The starting design is an antibody Fv with no confidently predicted pose on its target, a DUF3060 domain-containing protein from Mycolicibacterium. All structures and binding outcomes here are computed, with no measured affinities behind them.

Target: MVAGLLTVPLAVGAPHAAAVNDDTHIVGTGVTQTLDCHGGTLFVNGSGNNITAFGTCWAVTVQGSSNTVIADTIINDVTAYGFNQTVIFHNGDPALIDVGHQLGLGNRLNKIP

Starting design: VH: QVQLQESGAEVMKPGASVKISCKATGYTISQFFLEWVKQRPGHGLEWIGEINADIHHIYYNEKFKGKATFTADTSSNTAYMQLSSLTSEDSAVYYCARENSPLDYWGQGTTLTVSS VL: DIELTQSPATLSVTPGDSVSLSCRASQSVSTQLHWYQQKSHESPRLLIKYTSQSESGIPSRFSGSGSGTDFTLSINSVETEDFGMYFCQQDYYAPFTFGGGTKLEIK

A model of the two together, with the target as the first chain:
Amino acid sequence: MVAGLLTVPLAVGAPHAAAVNDDTHIVGTGVTQTLDCHGGTLFVNGSGNNITAFGTCWAVTVQGSSNTVIADTIINDVTAYGFNQTVIFHNGDPALIDVGHQLGLGNRLNKIP
Amino acid sequence: QVQLQESGAEVMKPGASVKISCKATGYTISQFFLEWVKQRPGHGLEWIGEINADIHHIYYNEKFKGKATFTADTSSNTAYMQLSSLTSEDSAVYYCARENSPLDYWGQGTTLTVSS
Amino acid sequence: DIELTQSPATLSVTPGDSVSLSCRASQSVSTQLHWYQQKSHESPRLLIKYTSQSESGIPSRFSGSGSGTDFTLSINSVETEDFGMYFCQQDYYAPFTFGGGTKLEIK
Repeated sequence: MVAGLLTVPLAVGAPHAAAVNDDTHIVGTGVTQTLDCHGGTLFVNGSGNNITAFGTCWAVTVQGSSNTVIADTIINDVTAYGFNQTVIFHNGDPALIDVGHQLGLGNRLNKIP
Repeated sequence: QVQLQESGAEVMKPGASVKISCKATGYTISQFFLEWVKQRPGHGLEWIGEINADIHHIYYNEKFKGKATFTADTSSNTAYMQLSSLTSEDSAVYYCARENSPLDYWGQGTTLTVSS
Repeated sequence: DIELTQSPATLSVTPGDSVSLSCRASQSVSTQLHWYQQKSHESPRLLIKYTSQSESGIPSRFSGSGSGTDFTLSINSVETEDFGMYFCQQDYYAPFTFGGGTKLEIK
């Protein structure tokens, strides 16, 4: 992660209630973390990561394999790329976009109040 | 080959407790959500809830909170459901099933009969 | 809870007939509606996932359609091995729920 650690700059002064620049990026393998989205988008890239997101996320995007996100509130969308991804949320009515489900890639996107 | 093997049929008296096992072969049980489903004769299927041991997730359908308790033993690759304070309403076939978008492998079912 | 209402409760048909089974949700489940077959004395078997995607090994005579609240399982040219119960399931919004089932039986 030297010079190319993250290609997405940290949001400065952006509102959290919309598609804002104050996004959170998780990049790794087997990362277990609890965080607050602060109204931004949560990106999870890698394999076997387990993320608990409290507060409100604008969106959740997972890429790679076998990542799990349990979120409190998601507003706009949940998007899964890759396979064996899990995104569970308790509140909100986001669009659920499973890019790979037509190929039987085992992604799971659910609301569990 | 993925397979879920449940414990055998049980005949129990009202007020007792029973523990149903679900042993996985062909995959590691803690890597997927494992769901439990109740089927009464002549009724549909009822979702009891689910467990994923790797992420320490357990969720119960409100209807079964206090009735059902899920555990898993990763060393034996086996999940368990305990049903407490049995009544005749608990007489049913109980399935464990692997969640892989959606329920792709099911146990053979455990028949529970609760009678005096 | 999201209620799934299957109709008809029973379909009596002759092998070779084509049939449609209905599943209606009390609120939108998007495309997260799945179909299972359960033959007598067997566990349920996944047929169709996400409304219209066949599970591996399922005969092509089974197909699914719909979205939102109205879903259909179609069986083109019923075979004798197809008789049994058919259940729809939603896993969009917990508690996850199943329909009451449609029994497909020989006429």

H: and L: mark the binder's heavy and light chains, each numbered sequentially; unprefixed residues belong to the target. Each variant is built on, and compared with, the best design so far, called the template.

What happens with phenylalanine in place of L:Tyr93, in CDR-L3?

Result: The predicted effect is neutral, and the template stays. Neither design has a reliable pose, so the lost hydroxyl cannot be tied to any contact.

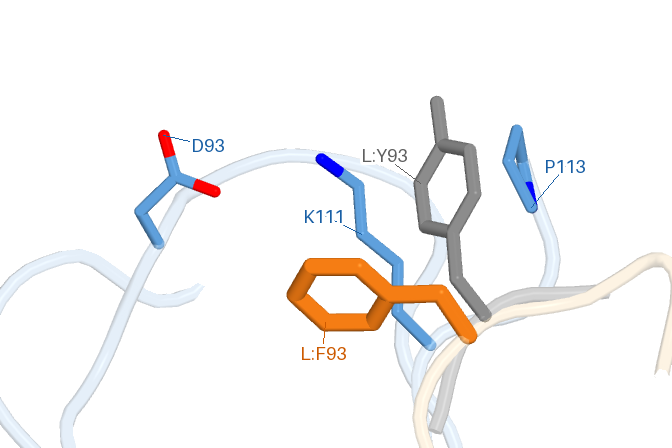
Phenylalanine replacing L:Tyr93 near Asp93, Lys111 and Pro113, with the old side chain gray, the new one orange and target residues blue. These views use one predicted model apiece and draw its polar contacts as dashes; the description keeps to bonds found in a majority of the models.

Next door, what does leucine do in place of L:Ala94?

Result: This variant is a poorer predicted binder and is dropped. The added bulk may be unwelcome, but the pose remains too uncertain to show why.

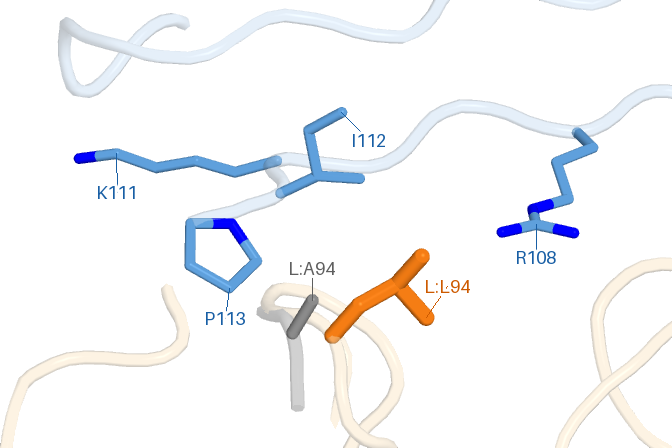
Leucine replacing L:Ala94, with Arg108, Lys111, Ile112 and Pro113.

How about leucine in place of L:Gln53, in CDR-L2?

Result: The modelled interaction gets stronger, and this becomes the template. A confident pose emerges, with L:Leu53 against Gln102. A nonpolar side chain may be easier to bury there than glutamine's amide.

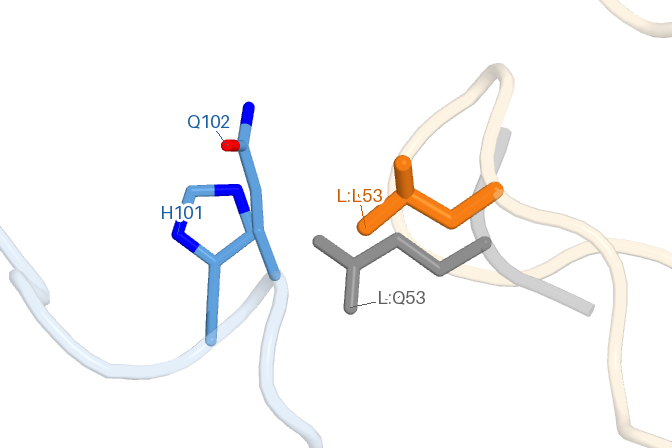
Leucine replacing L:Gln53 beside His101 and Gln102.

What follows from threonine in place of H:Ser101, in CDR-H3, together with glycine in place of L:Ala94?

Result: The predicted effect is positive, and both swaps are kept. Serine hydrogen-bonded to the Asn107 backbone; threonine, with its extra methyl, instead rests against Gly106, Asn107 and Arg108. Glycine preserves alanine's backbone hydrogen bond with Lys111 but gives up Ile112, which L:Phe96 now meets. L:Leu53 leaves Gln102, and L:Tyr93 loses a hydrogen bond to Asp93. Neither swap can be credited separately.

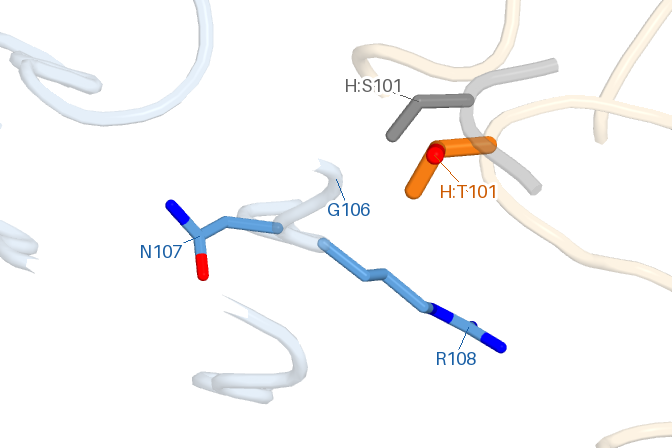
Threonine replacing H:Ser101 beside Gly106, Asn107 and Arg108.

Suppose we put tyrosine in place of H:Phe33, in CDR-H1, and valine in place of L:Tyr93?

Result: The modelled interaction gets far weaker, so the template stands. H:Phe33 lay against Thr86, Ile88 and Arg108, and L:Tyr93 against Lys111 and Pro113; now no dependable pose remains. A buried hydroxyl or valine's shorter reach could be responsible.

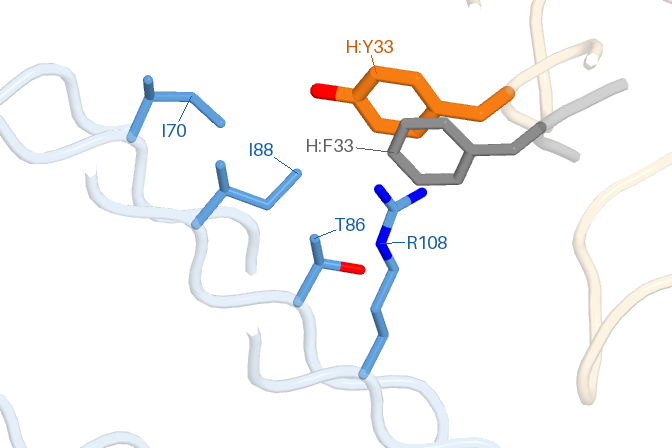
Tyrosine replacing H:Phe33 near Ile70, Thr86, Ile88 and Arg108.

What about leucine in place of H:Glu50, in CDR-H2, with tryptophan in place of L:Tyr92?

Result: This is a much poorer predicted binder, with no settled pose, and it is discarded. Glutamate formed a salt bridge with Arg108, which leucine cannot do. L:Tyr92 touched Leu96 and shared a backbone hydrogen bond with Lys111, an arrangement a larger ring might disturb. This variant cannot separate the two effects.

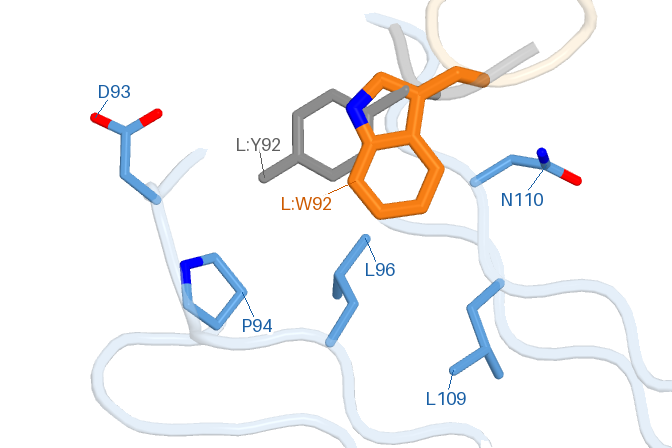
Tryptophan replacing L:Tyr92 near Asp93, Leu96, Leu109 and Asn110.

How does serine fare in place of L:Asp91, in CDR-L3?

Result: The variant is a better predicted binder and takes over as template. The contacts do not explain it: aspartate's backbone hydrogen-bonded to Asn110, serine only grazes that residue, and L:Tyr50 and L:Leu53 both lose His101. Perhaps removing a charge at the interface helps.

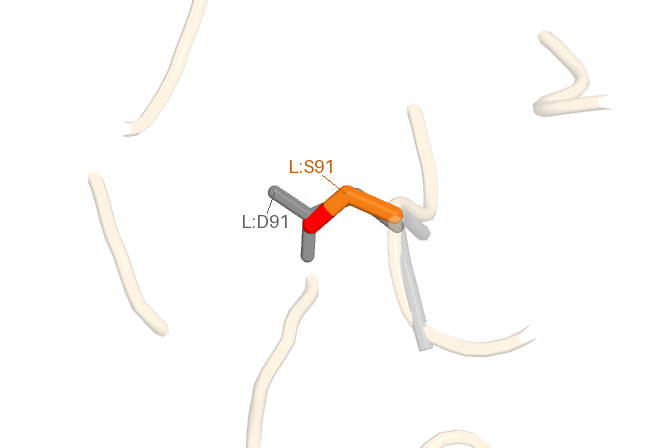
Serine replacing L:Asp91, with no target residue near enough to draw.

What if tryptophan goes in place of L:Tyr50, in CDR-L2, and aspartate returns in place of L:Ser91?

Result: The predicted effect is strongly negative, and neither swap is kept. L:Tyr50 hydrogen-bonded to the Asn107 backbone while L:Ser91 brushed Asn110; the variant has no reliable pose. The previous template held its pose with aspartate, so tryptophan, bulkier and lacking the hydroxyl, is the likely cause of that loss.

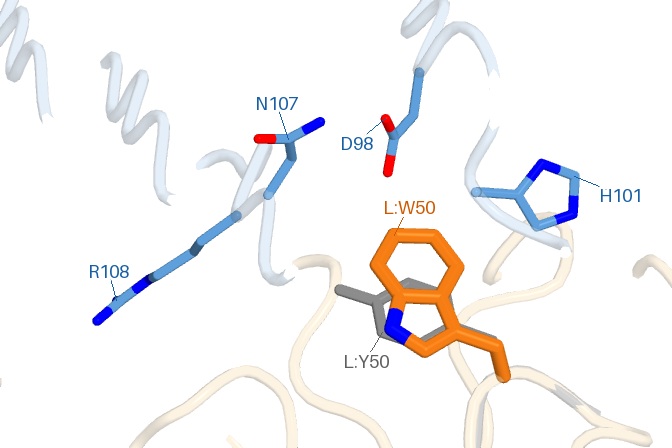
Tryptophan replacing L:Tyr50, overlaid on the template's pose near Asp98, His101, Asn107 and Arg108.

What does serine do in place of H:Ile55, in CDR-H2?

Result: The modelled interaction is about as strong as before, and isoleucine stays. It covered Asn50 and Ile70, whereas serine scarcely reaches Asn50. A new contact between H:Tyr59 and Ile88 may compensate.

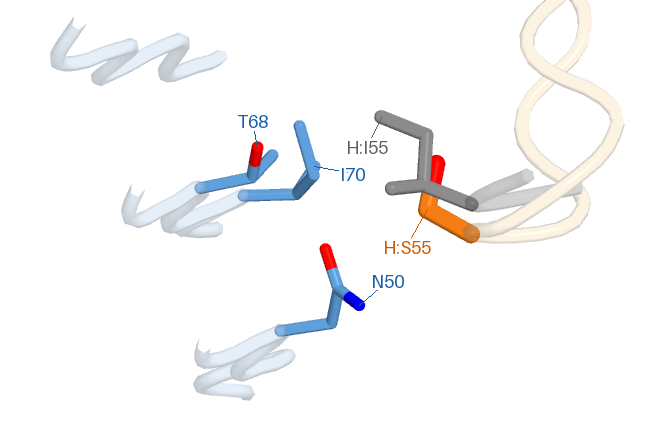
Serine replacing H:Ile55 near Asn50, Thr68 and Ile70.

And serine in place of H:Ile55 combined with threonine in place of L:Ser91?

Result: The predicted effect is again neutral, leaving the template unchanged. H:Ser55 gives up the same packing, H:Tyr59 again finds Ile88, and L:Tyr50 regains His101. Threonine, like serine, just skims Asn110, so either small hydroxyl side chain seems acceptable.

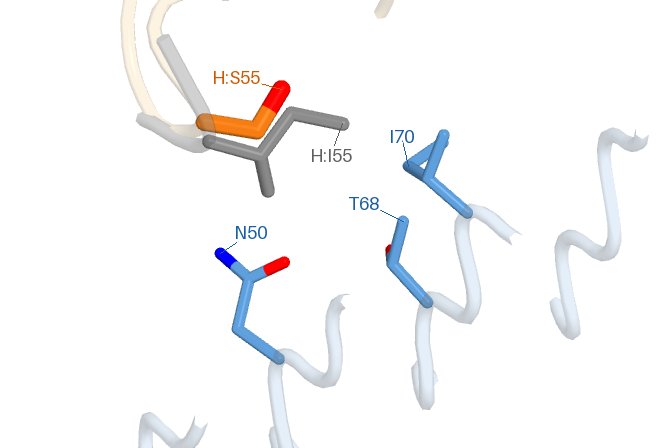
Serine replacing H:Ile55 in the double variant, with Asn50, Thr68 and Ile70.

What comes of glutamate in place of L:Tyr93?

Result: The modelled interaction gets stronger, and glutamate joins the template. Like tyrosine, it lies against Lys111 and Pro113. Its negative charge may suit the lysine, although no salt bridge appears between them. Elsewhere H:Phe33 gains contact with Arg108, H:Glu99 loses its salt bridge to that arginine, and L:Phe96 leaves Ile112, so the contacts give no simple explanation.

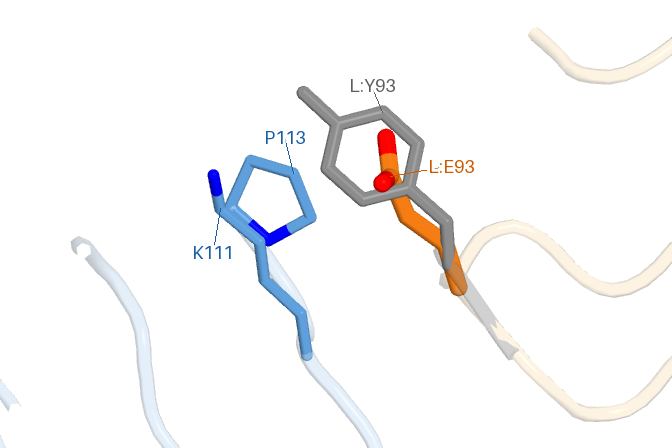
Glutamate replacing L:Tyr93 beside Lys111 and Pro113.

How does the design respond to isoleucine in place of L:Tyr92 and tyrosine in place of L:Gly94?

Result: It is a far poorer predicted binder and is set aside. Both original residues made backbone hydrogen bonds with Lys111, and L:Tyr92 also met Leu96; the pose is now uncertain. Branching at one position or bulk at the other could upset that backbone pairing.

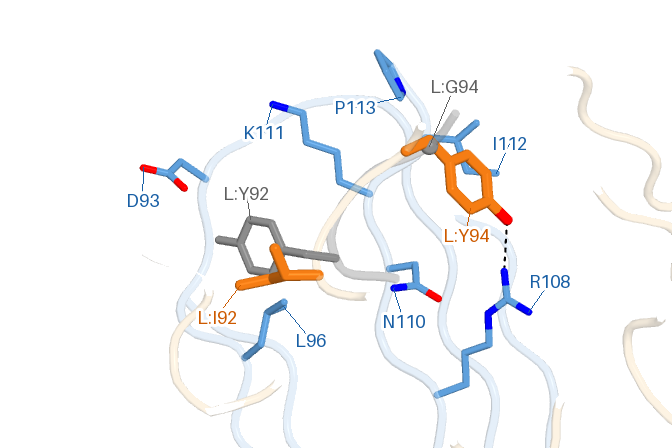
Isoleucine replacing L:Tyr92 and tyrosine replacing L:Gly94, near Leu96, Asn110, Lys111 and Ile112.

What does leucine in place of H:Glu50 do by itself?

Result: The modelled interaction gets much weaker, and glutamate stays. The Arg108 salt bridge goes, and the confident pose with it. This swap alone is enough, which suggests that the arginine needs an acidic partner here.

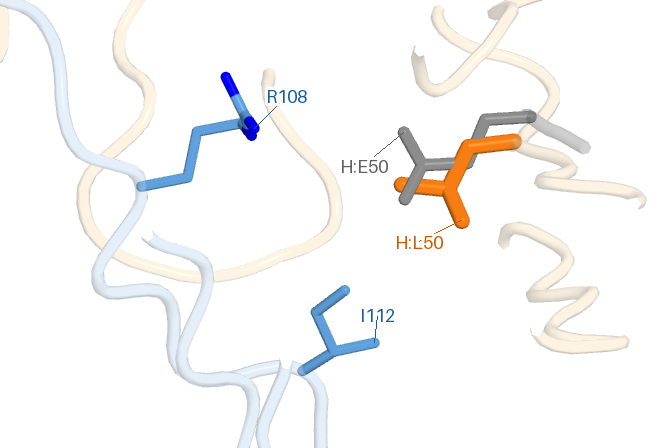
Leucine replacing H:Glu50 near Arg108 and Ile112.

What about tryptophan in place of L:Phe96, in CDR-L3?

Result: The variant is an equally good predicted binder, and the template is retained. Both rings sit against Arg108 and Asn110. L:Leu53 recovers His101, but L:Tyr92 loses its backbone bond with Lys111, changes that may cancel.

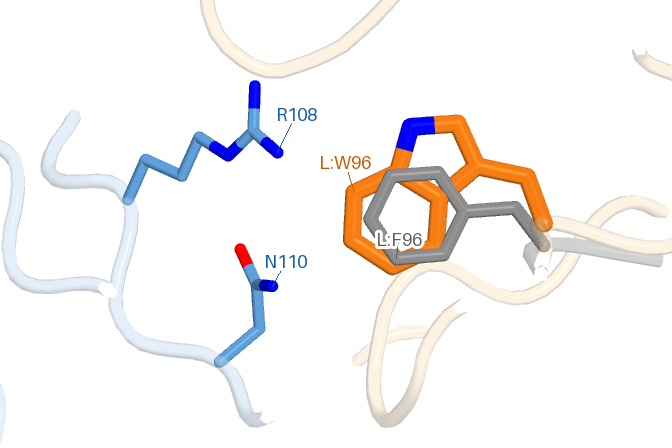
Tryptophan replacing L:Phe96 beside Arg108 and Asn110.

What happens with phenylalanine in place of H:His57, in CDR-H2, and tyrosine in place of L:Phe96?

Result: The predicted effect is positive, and both swaps carry forward. Histidine only brushed Ile70, Ile88 and Ile112, while the more hydrophobic phenylalanine settles onto Ile70 and Ile88. Tyrosine turns phenylalanine's packing into hydrogen bonds with Arg108 and Asn110. The L:Ser91 backbone also bonds to Asn110, though H:Phe33 loses Arg108. Either swap, or both, may supply the gain.

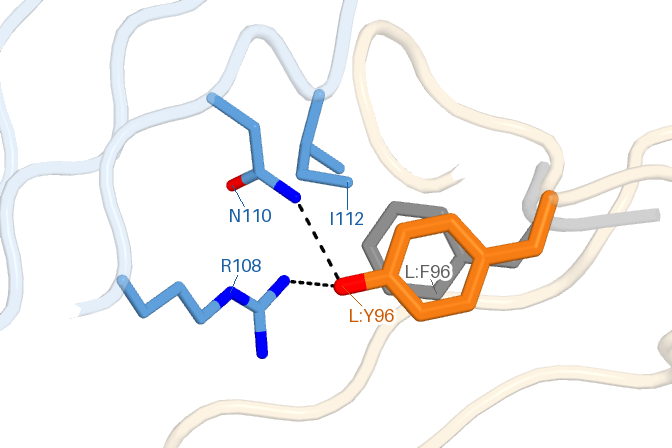
Tyrosine replacing L:Phe96 near Arg108, Asn110 and Ile112.

On this template, what does serine do in place of H:Ile55?

Result: The modelled interaction gets weaker, so isoleucine remains. It now spans Asn50, Thr68 and Ile70, while serine barely reaches Ile70, and no other contact is gained. A swap that was neutral earlier apparently costs more once isoleucine has more surface to cover.

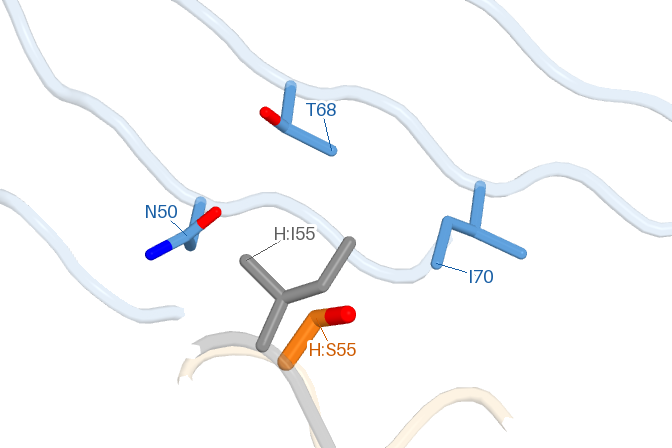
Serine replacing H:Ile55 on the updated template, with Asn50, Thr68 and Ile70.

The best design overall carries H:Phe57, H:Thr101, L:Leu53, L:Ser91, L:Glu93, L:Gly94 and L:Tyr96. It is a far better predicted binder than the start and has a confidently modelled interface.

Final design: VH: QVQLQESGAEVMKPGASVKISCKATGYTISQFFLEWVKQRPGHGLEWIGEINADIHFIYYNEKFKGKATFTADTSSNTAYMQLSSLTSEDSAVYYCARENTPLDYWGQGTTLTVSS VL: DIELTQSPATLSVTPGDSVSLSCRASQSVSTQLHWYQQKSHESPRLLIKYTSLSESGIPSRFSGSGSGTDFTLSINSVETEDFGMYFCQQSYEGPYTFGGGTKLEIK

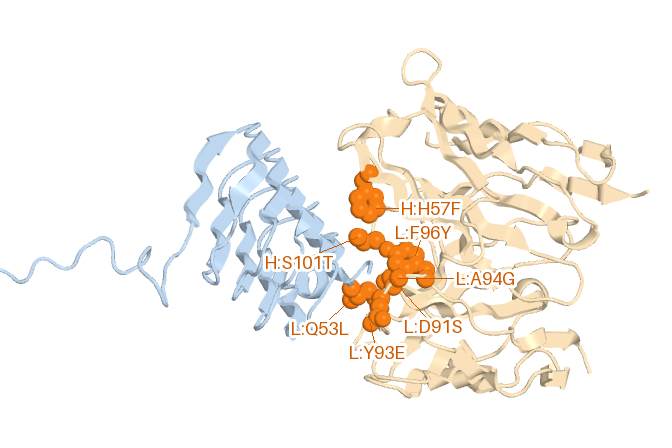
The final complex, with the target pale blue, the binder pale orange and side chains that differ from the start as orange spheres.

So what does this target want? The predictions favor an acid at H:50 to pair with Arg108, and hydrophobic side chains at H:33, H:55 and H:57 over the strand surface formed by Asn50, Thr68, Ile70, Thr86 and Ile88. Along the target's C-terminal stretch, they favor backbone pairing of L:Tyr92 and L:Gly94 with Lys111, glutamate at L:93 and a small uncharged residue at L:91. H:Thr101 against Gly106 to Arg108 and L:Tyr96 bonding to Arg108 and Asn110 also fit, though each arrived with a second swap. L:Tyr50 and L:Leu53 cover His101 in the helix.

The predictions argue against leucine at H:50, tryptophan at L:50, aspartate at L:91 and, in the final setting, serine at H:55. Bulk at L:94 also looks unfavorable. Replacing H:Phe33 or L:Tyr92 calls for caution, although those swaps were tested only in pairs.